# Tuning a helical minibinder against an Actinomycetes glyoxalase

The surface covered by this binder was a stretch of β-sheet, bordered by a helix with exposed hydrophobic side chains and by loops offering backbone hydrogen bonds. It belongs to a glyoxalase from Actinomycetes, possibly one domain of a larger protein.

Target sequence: MTVLKTYARVFVDDIPAALVPLEQVYGRPADLRFAFDGAELAAVGDVLLIAGSPDSYRSGIGPLVVDDVDATVSMLVDSGADVVSEFVAETGRGAYVHHEGVTVEYLQWNDDILSRVLGDRATDDRTG

The starting design had 63 residues, forming two helices joined by a loop.

Starting sequence: QRFRILLRIARQLFEEFERIFRAFSKSSYTSKFFRFYFRNQRRVIEIFIEFLENLKNKSKGIQ

The predicted pose of the binder on its target:
């Protein structure tokens, strides 16, 4: 089981308003914009913007994007963790897992999404 | 307006960093996963601080 990428979560009221300065910070456009469970999300650089999520989302940590969420969850459960919930989204699938007093979000994104968030960085190496 | 948005984001990044630190002190089982996440959170904060300092210097007219 390998962690492929992580995001710093930032909760905002207005995704478009937050994207403008964030895209300036990273010098490139957002990799993804998507919706899930009534929330709006945008990924730019190593930041995941979230709007409209319940306050309970704030109590956990993550997300950790992994190569195999089922294998990761199985390993964690075998070590005493509890699955809080599992979900499917347009970008992939994931789970919230509670272990040692903390809830962690683990994601397995579709291959095309992974290419956008991991692979495109190599082609973005412009001296500038 | 943009400066205020960036300050709010930076505050959240620091708050999240503290939450990650507290969580990791309780969980030796997942320390390699959390170490990777902790390192990335710190890197994001450093990028933000550098950008905000550049904006502050330009707005003051300092080269």
């Amino acid at each position: 089981m390998t962690v492929l990428k992580t995001y710093a979560r930032v909760f905002v009221d207005d995704i478009p308003a937050a994207l403008v300065p964030l895209e300036q910070v990273y010098g490139r456009p957002a990799d993804l914009r998507f919706a899930f469970d009534g929330a709006e999300l945008a990924a730019v650089g190593d930041v995941l913007l979230i709007a409209g999520s319940p306050d309970s989302y704030r109590s956990g940590i993550g997300p950790l994007v992994v190569d195999d969420v089922d294998a990761t969850v199985s390993m964690l459960v075998d070590s005493g963790a509890d699955v809080v919930s599992e979900f499917v989204a347009e970008t992939g699938r994931g789970a919230y897992v509670h272990h040692e007093g903390v809830t962690v979000e683990y994601l397995q994104w579709n291959d095309d999404i992974l290419s956008r968030v991991l692979g495109d960085r190599a082609t973005d190496d412009r001296t500038g | 307006q943009r400066f205020r948005i960036l300050l709010r984001i930076a505050r959240q990044l620091f708050e999240e960093f503290e939450r990650i630190f507290r969580a990791f002190s309780k969980s030796s089982y997942t320390s390699k996963f959390f170490r990777f996440y902790f390192r990335n959170q710190r890197r994001v904060i450093e990028i933000f601080i550098e950008f905000l300092e550049n904006l502050k210097n330009k707005s003051k007219g300092i080269q």

All structures and binding effects here were computed, not measured. Each variant was compared with the working design, the best one up to that point. Mutations always refer to the binder, and target residues are labelled as such.

## 1. R19S/F24L

R19S/F24L was predicted to diminish binding. In the first helix, R19 had hydrogen-bonded to the backbone of target R58, S59 and G60, despite the nearby positive charge of target R9. F24 had rested against target I61. Neither smaller replacement held a steady contact, so either loss could have mattered.

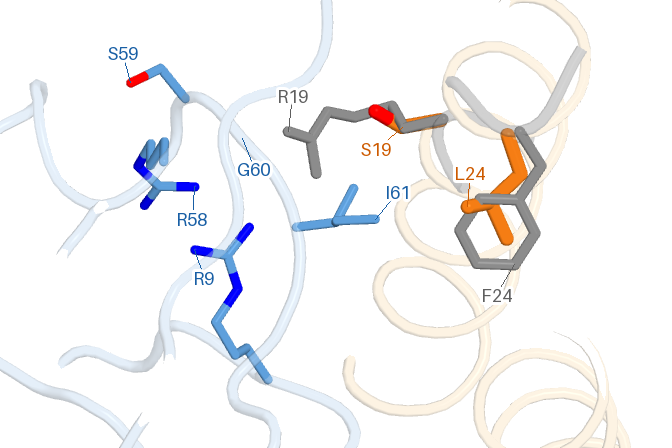
R19S/F24L near target R9 and R58 to I61, with old side chains in gray, new ones in orange and target residues in blue. Each close-up shows one of several predicted models, with close polar atoms joined by dashes; the discussion ignores those that don't recur across predictions.

## 2. L13K/S27P

With L13K/S27P, the modelled interface deteriorated sharply. No reliable binding pose emerged. L13 had lain against target V10, a hydrophobic neighbour probably ill suited to lysine. Proline may also have constrained the binder's loop, where S27 had only grazed target H99 and E100.

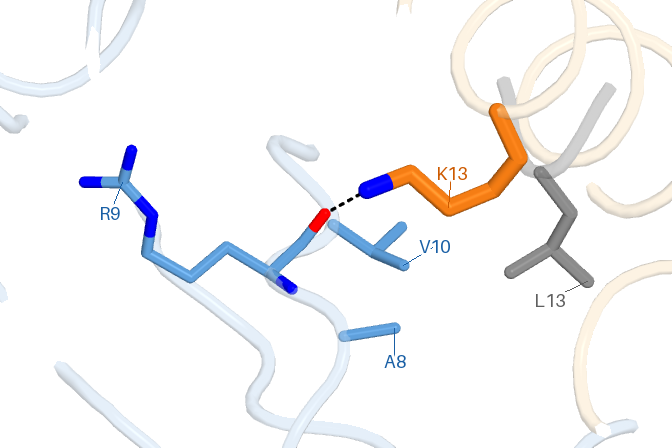
L13K beside target A8, R9 and V10.

## 3. Y37N/R43K

The Y37N/R43K variant ranked worse. From the second helix, Y37 had packed against target T6 and G62 and hydrogen-bonded to the backbone of target Y7 and G62. The shorter asparagine touched target T6 and L64 but made neither bond. That loss apparently outweighed a new salt bridge between K43 and target D46.

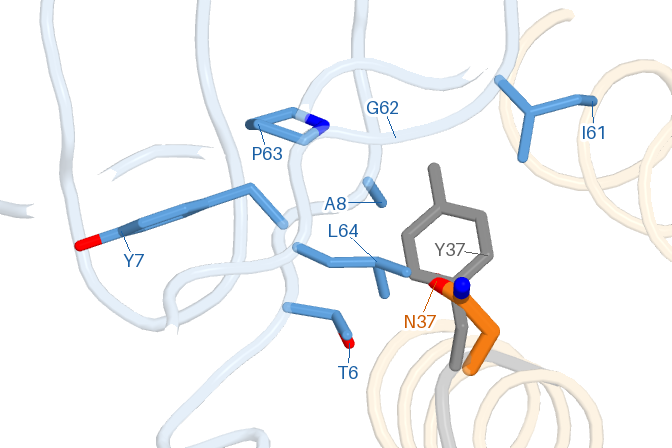
Y37N among target T6 to A8 and I61 to L64.

## 4. R19Q/I47V/F48Y/F51I

R19Q/I47V/F48Y/F51I was expected to be a much weaker binder. The complex could not be modelled with confidence. The mutations removed R19's hydrogen-bonding guanidinium group, added a hydroxyl where F48 met target L22, V25 and V47, and took F51's ring away from target Q24 and V25. I47 had been peripheral, but no single cause could be assigned.

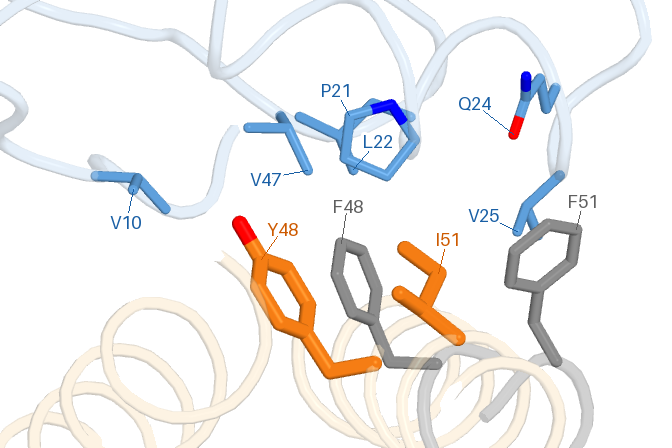
F48Y/F51I near target L22, Q24, V25 and V47.

## 5. I5V/L6Y/I9S/A23Y

I5V/L6Y/I9S/A23Y ranked far worse. Its placement on the target was uncertain. Previously, I5 and L6 had covered target P21, with L6 also reaching target V25, while I9 met target V10 and A23 met target V102. Two bulky tyrosines and a polar serine plausibly disrupted this hydrophobic fit.

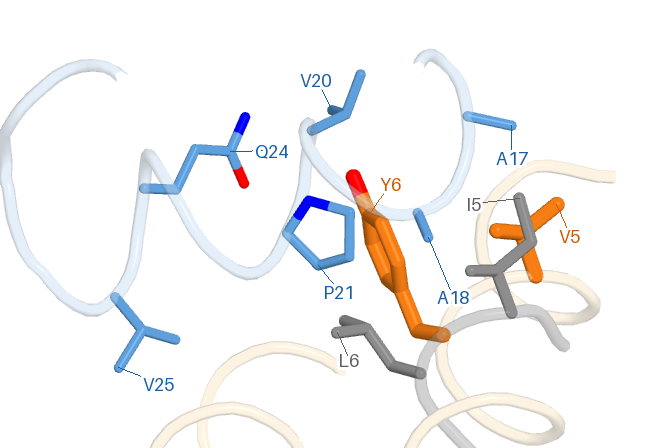
L6Y/I5V facing target A17, A18, P21 and V25.

## 6. I5Q/Q12F

The modelled interaction got weaker with I5Q/Q12F. Glutamine at position 5 only skimmed target P21, where isoleucine had packed. F12 still lay against target V10 and F11, but its ring could not reproduce Q12's hydrogen bond to the target F11 backbone. Farther away, Y29 and F33 lost contact with target L76 and L64, respectively.

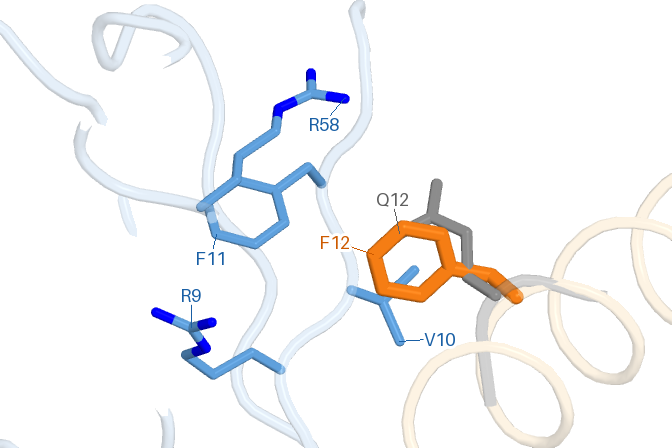
Q12F beside target V10 and F11.

## 7. T30K/F34L

T30K/F34L was predicted to boost binding, and it became the working design. The contacts did not explain why. Loop position 30 had no lasting target contact before or after. In the second helix, F34 had packed against target I61, V102 and V104, whereas leucine only brushed target I61 and V104.

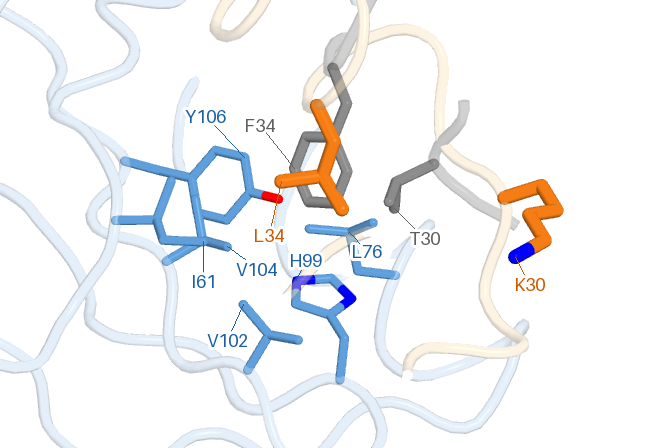
F34L/T30K near target I61, H99, V102 and V104.

## 8. L6F/I9V/R19E/S27E

L6F/I9V/R19E/S27E was predicted to diminish binding greatly. No dependable pose was found. Glutamate at position 19 might seem a good partner for target R9, but it cannot donate the hydrogen bonds that arginine had made to the backbone of target S59 and G60. S27E also put a negative charge near target E100, and the other mutations reshaped hydrophobic contacts with target P21 and V10.

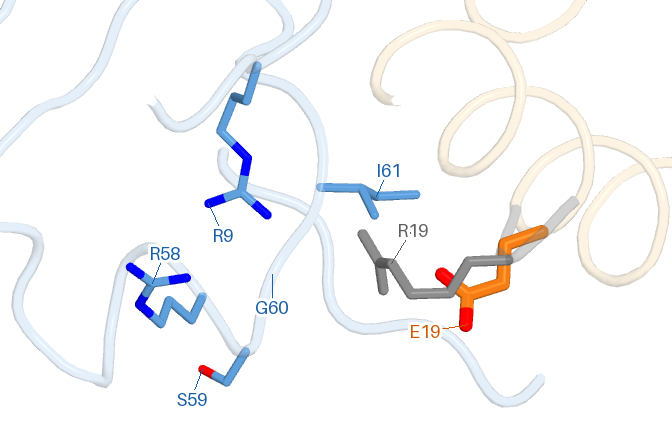
R19E near target R9 and R58 to I61.

## 9. Q41H/F48V

With Q41H/F48V, the modelled interface improved, and both mutations were carried forward. Histidine kept glutamine's contact with target A8. Valine gave up F48's packing against target L22, V25 and V47, retaining only a light touch on target V25. Meanwhile, I5 gained contact with target A17, and Y37 gained packing and a backbone hydrogen bond with target Y7. The smaller side chain may have let the helices settle differently, though its effect was not isolated.

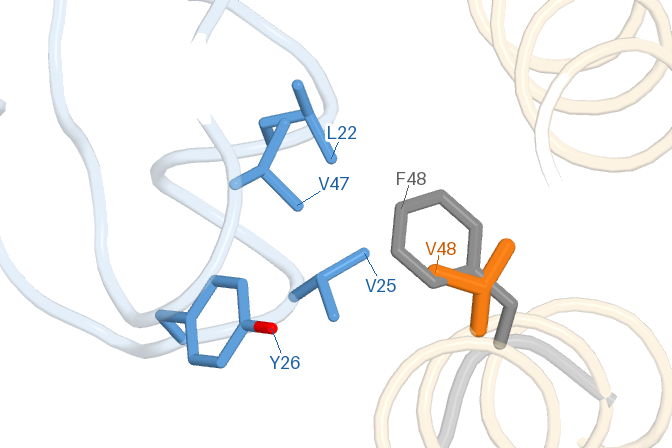
F48V facing target L22, V25, Y26 and V47.

## 10. I9V/K26R

I9V/K26R ranked far worse. Valine, one carbon smaller, kept target V10 and L22 but lost target A18. R26 grazed target E100 and G101, where lysine had held no steady contact, and S31 lost its hydrogen bond to target E100. These modest changes did not readily account for so large a drop.

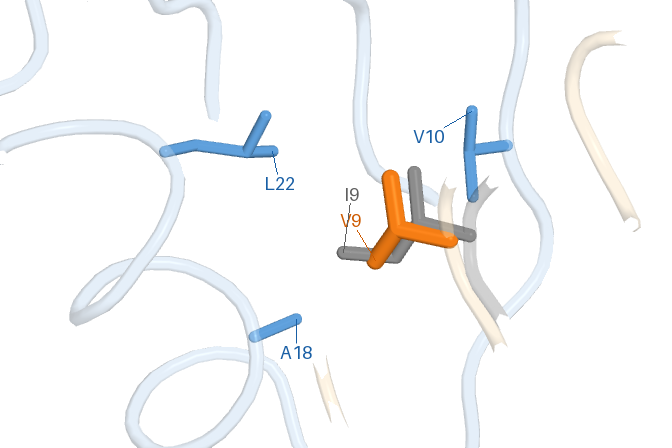
I9V among target V10, A18 and L22.

## 11. I9V/Q12S

I9V/Q12S left predicted binding essentially unchanged, and the working design stayed in place. V9 again lost target A18. Serine preserved the hydrogen bond to the target F11 backbone but gave up Q12's packing. New contacts elsewhere, including L6 with target L22, may have compensated. I9V alone therefore seemed unlikely to explain variant 10.

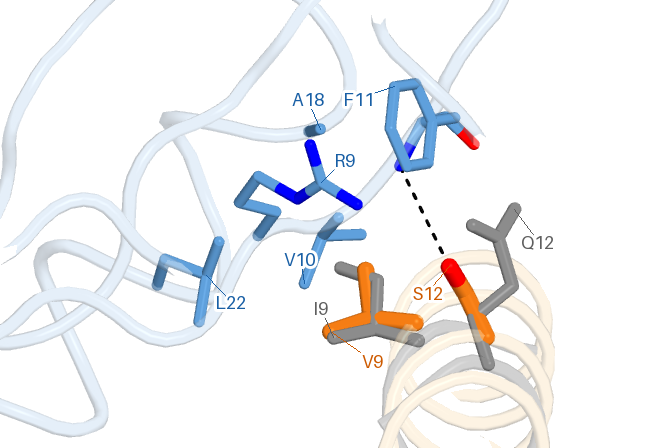
I9V/Q12S near target V10, F11, A18 and L22.

## 12. Q12S/I20V/K26R/F38I

Q12S/I20V/K26R/F38I was expected to be a stronger binder, and it became the working design. This time S12 made only glancing contact with target V10 and F11. V20 kept isoleucine's contact with target I61, while positions 26 and 38 remained without steady target partners.

The binder's loop changed its contacts: S28 replaced S31 in hydrogen-bonding to target E100, and Y29 settled against target H99. That shift may have helped, but no one mutation could be credited.

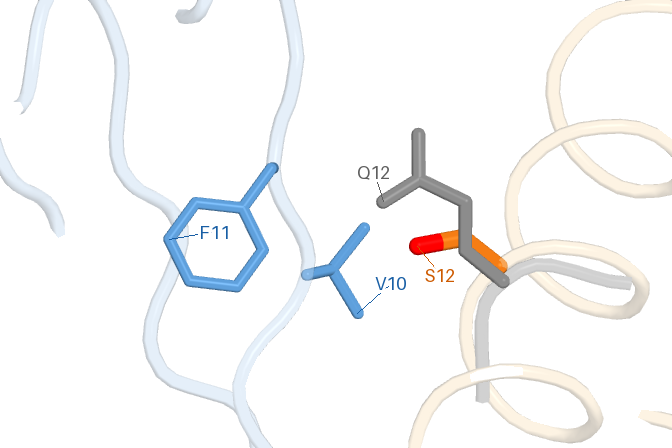
Q12S beside target V10 and F11.

## 13. I5M/I9G/R19E/L34D

The modelled interaction got much weaker with I5M/I9G/R19E/L34D. There was no trustworthy pose to inspect. Glycine removed the side chain that had met target V10, A18 and L22, and aspartate put a charge where L34 now met hydrophobic target V104. R19's hydrogen-bond donors were gone too, and methionine altered the contact with target A17 and P21.

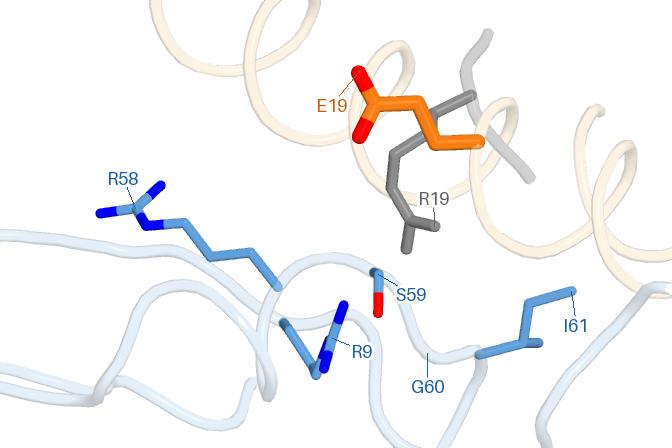
R19E near target R9 and R58 to I61, with the variant laid onto the earlier design's pose.

## 14. R19L/Y37M

R19L/Y37M was predicted to diminish binding. Leucine packed against target I61, and methionine retained target T6, I61 and L64. Neither side chain could reproduce the original hydrogen bonds to the target backbone, and N40 also lost its bond to target T6. Hydrophobic contact seemed an inadequate substitute here.

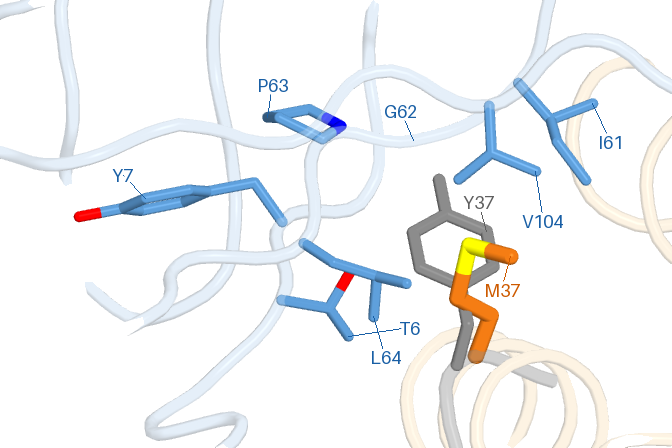
Y37M among target T6, Y7, I61, G62 and L64.

## 15. R2A/V20A/F33L/Y37L

Under R2A/V20A/F33L/Y37L, the modelled interface deteriorated markedly. Much of the packing survived: A20 met target I61, L33 kept target V3 and added target Y106, and L37 held most of tyrosine's neighbours. The likelier cost was polar, as both R2's hydrogen bond to target Q24 and Y37's bonds to the target backbone disappeared.

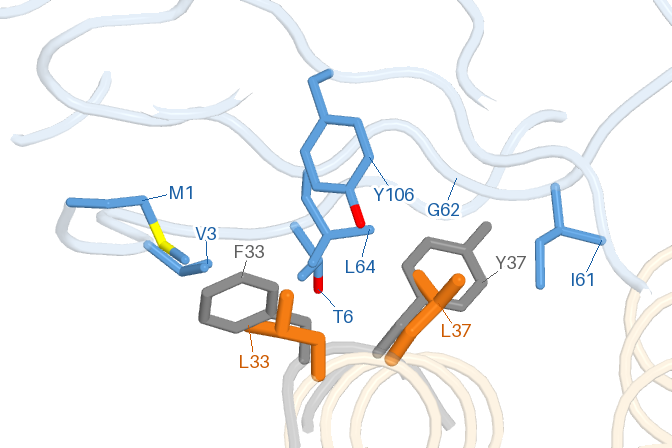
Y37L/F33L near target V3, T6, G62, L64 and Y106.

## 16. E16D/V20A/Y29N/H41N

E16D/V20A/Y29N/H41N ranked worse. D16 maintained the salt bridge to target R9, and N41 still met target A8, but A20 scarcely reached target I61. N29 lost tyrosine's packing and hydrogen bond with target H99, while S27 and S28 lost their bonds to target E100. The loosened loop was one plausible cause.

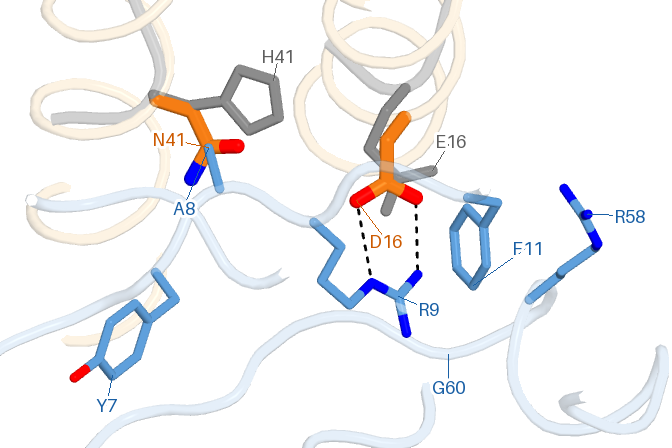
E16D/H41N near target A8 and R9.

## 17. E16D/L55F

E16D/L55F was expected to be a weaker binder. The salt bridge to target R9 persisted, and neither residue at position 55 engaged the target steadily. The shorter aspartate might have given poorer geometry, but the contacts offered no clear explanation.

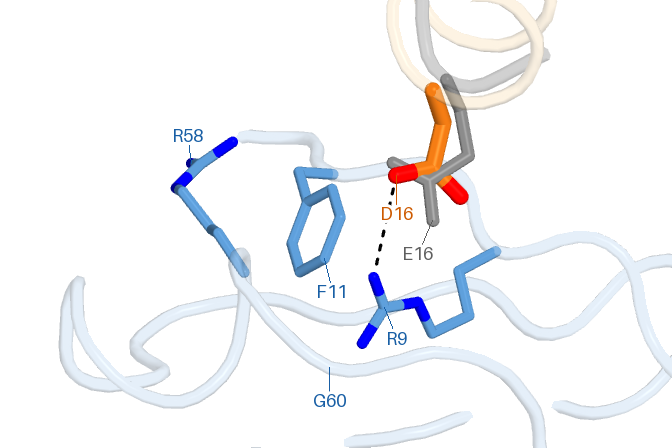
E16D near target R9, F11, R58 and G60.

## The resulting design

Variant 12 was the best overall, ranking far better than the start with a confidently modelled interface. It carried Q12S/I20V/K26R/T30K/F34L/F38I/Q41H/F48V.

Final sequence: QRFRILLRIARSLFEEFERVFRAFSRSSYKSKFLRFYIRNHRRVIEIVIEFLENLKNKSKGIQ

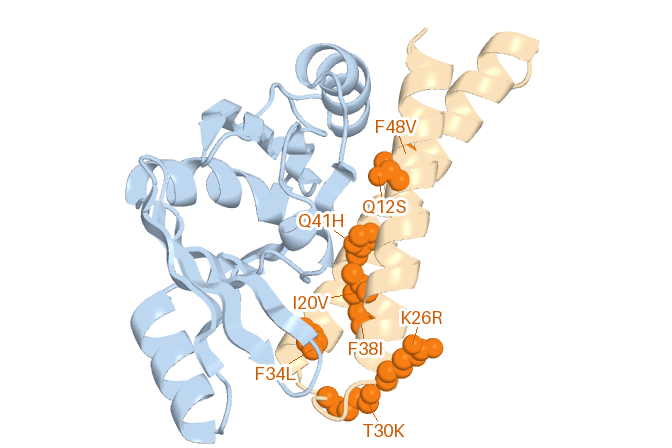
The final complex, with the target in pale blue, the binder in pale orange and side chains that differ from the start as orange spheres.

## What this target wants

The predictions favored arginine at binder position 19, bonding to the backbone of target R58 to G60, and tyrosine at 37, bonding to that of target Y7 and G62. Every variant replacing either ranked worse, although each also carried other mutations.

Around these, the models favored aliphatic side chains at binder positions 5, 6, 9 and 13 against the target's helix and V10, and at 20 and 34 against target I61 and V104. Aromatic F33, F36 and F51 added packing. The preferred polar contacts were R2 with target Q24, E16 with target R9, N40 with target T6, and loop residues S27 to Y29 with target H99 and E100.

More bulk was not always better, since the best design had smaller residues at 12, 20, 34 and 48. The predictions argued against putting charges on the hydrophobic patches, or trading away the hydrogen bonds at 19 and 37 for packing alone.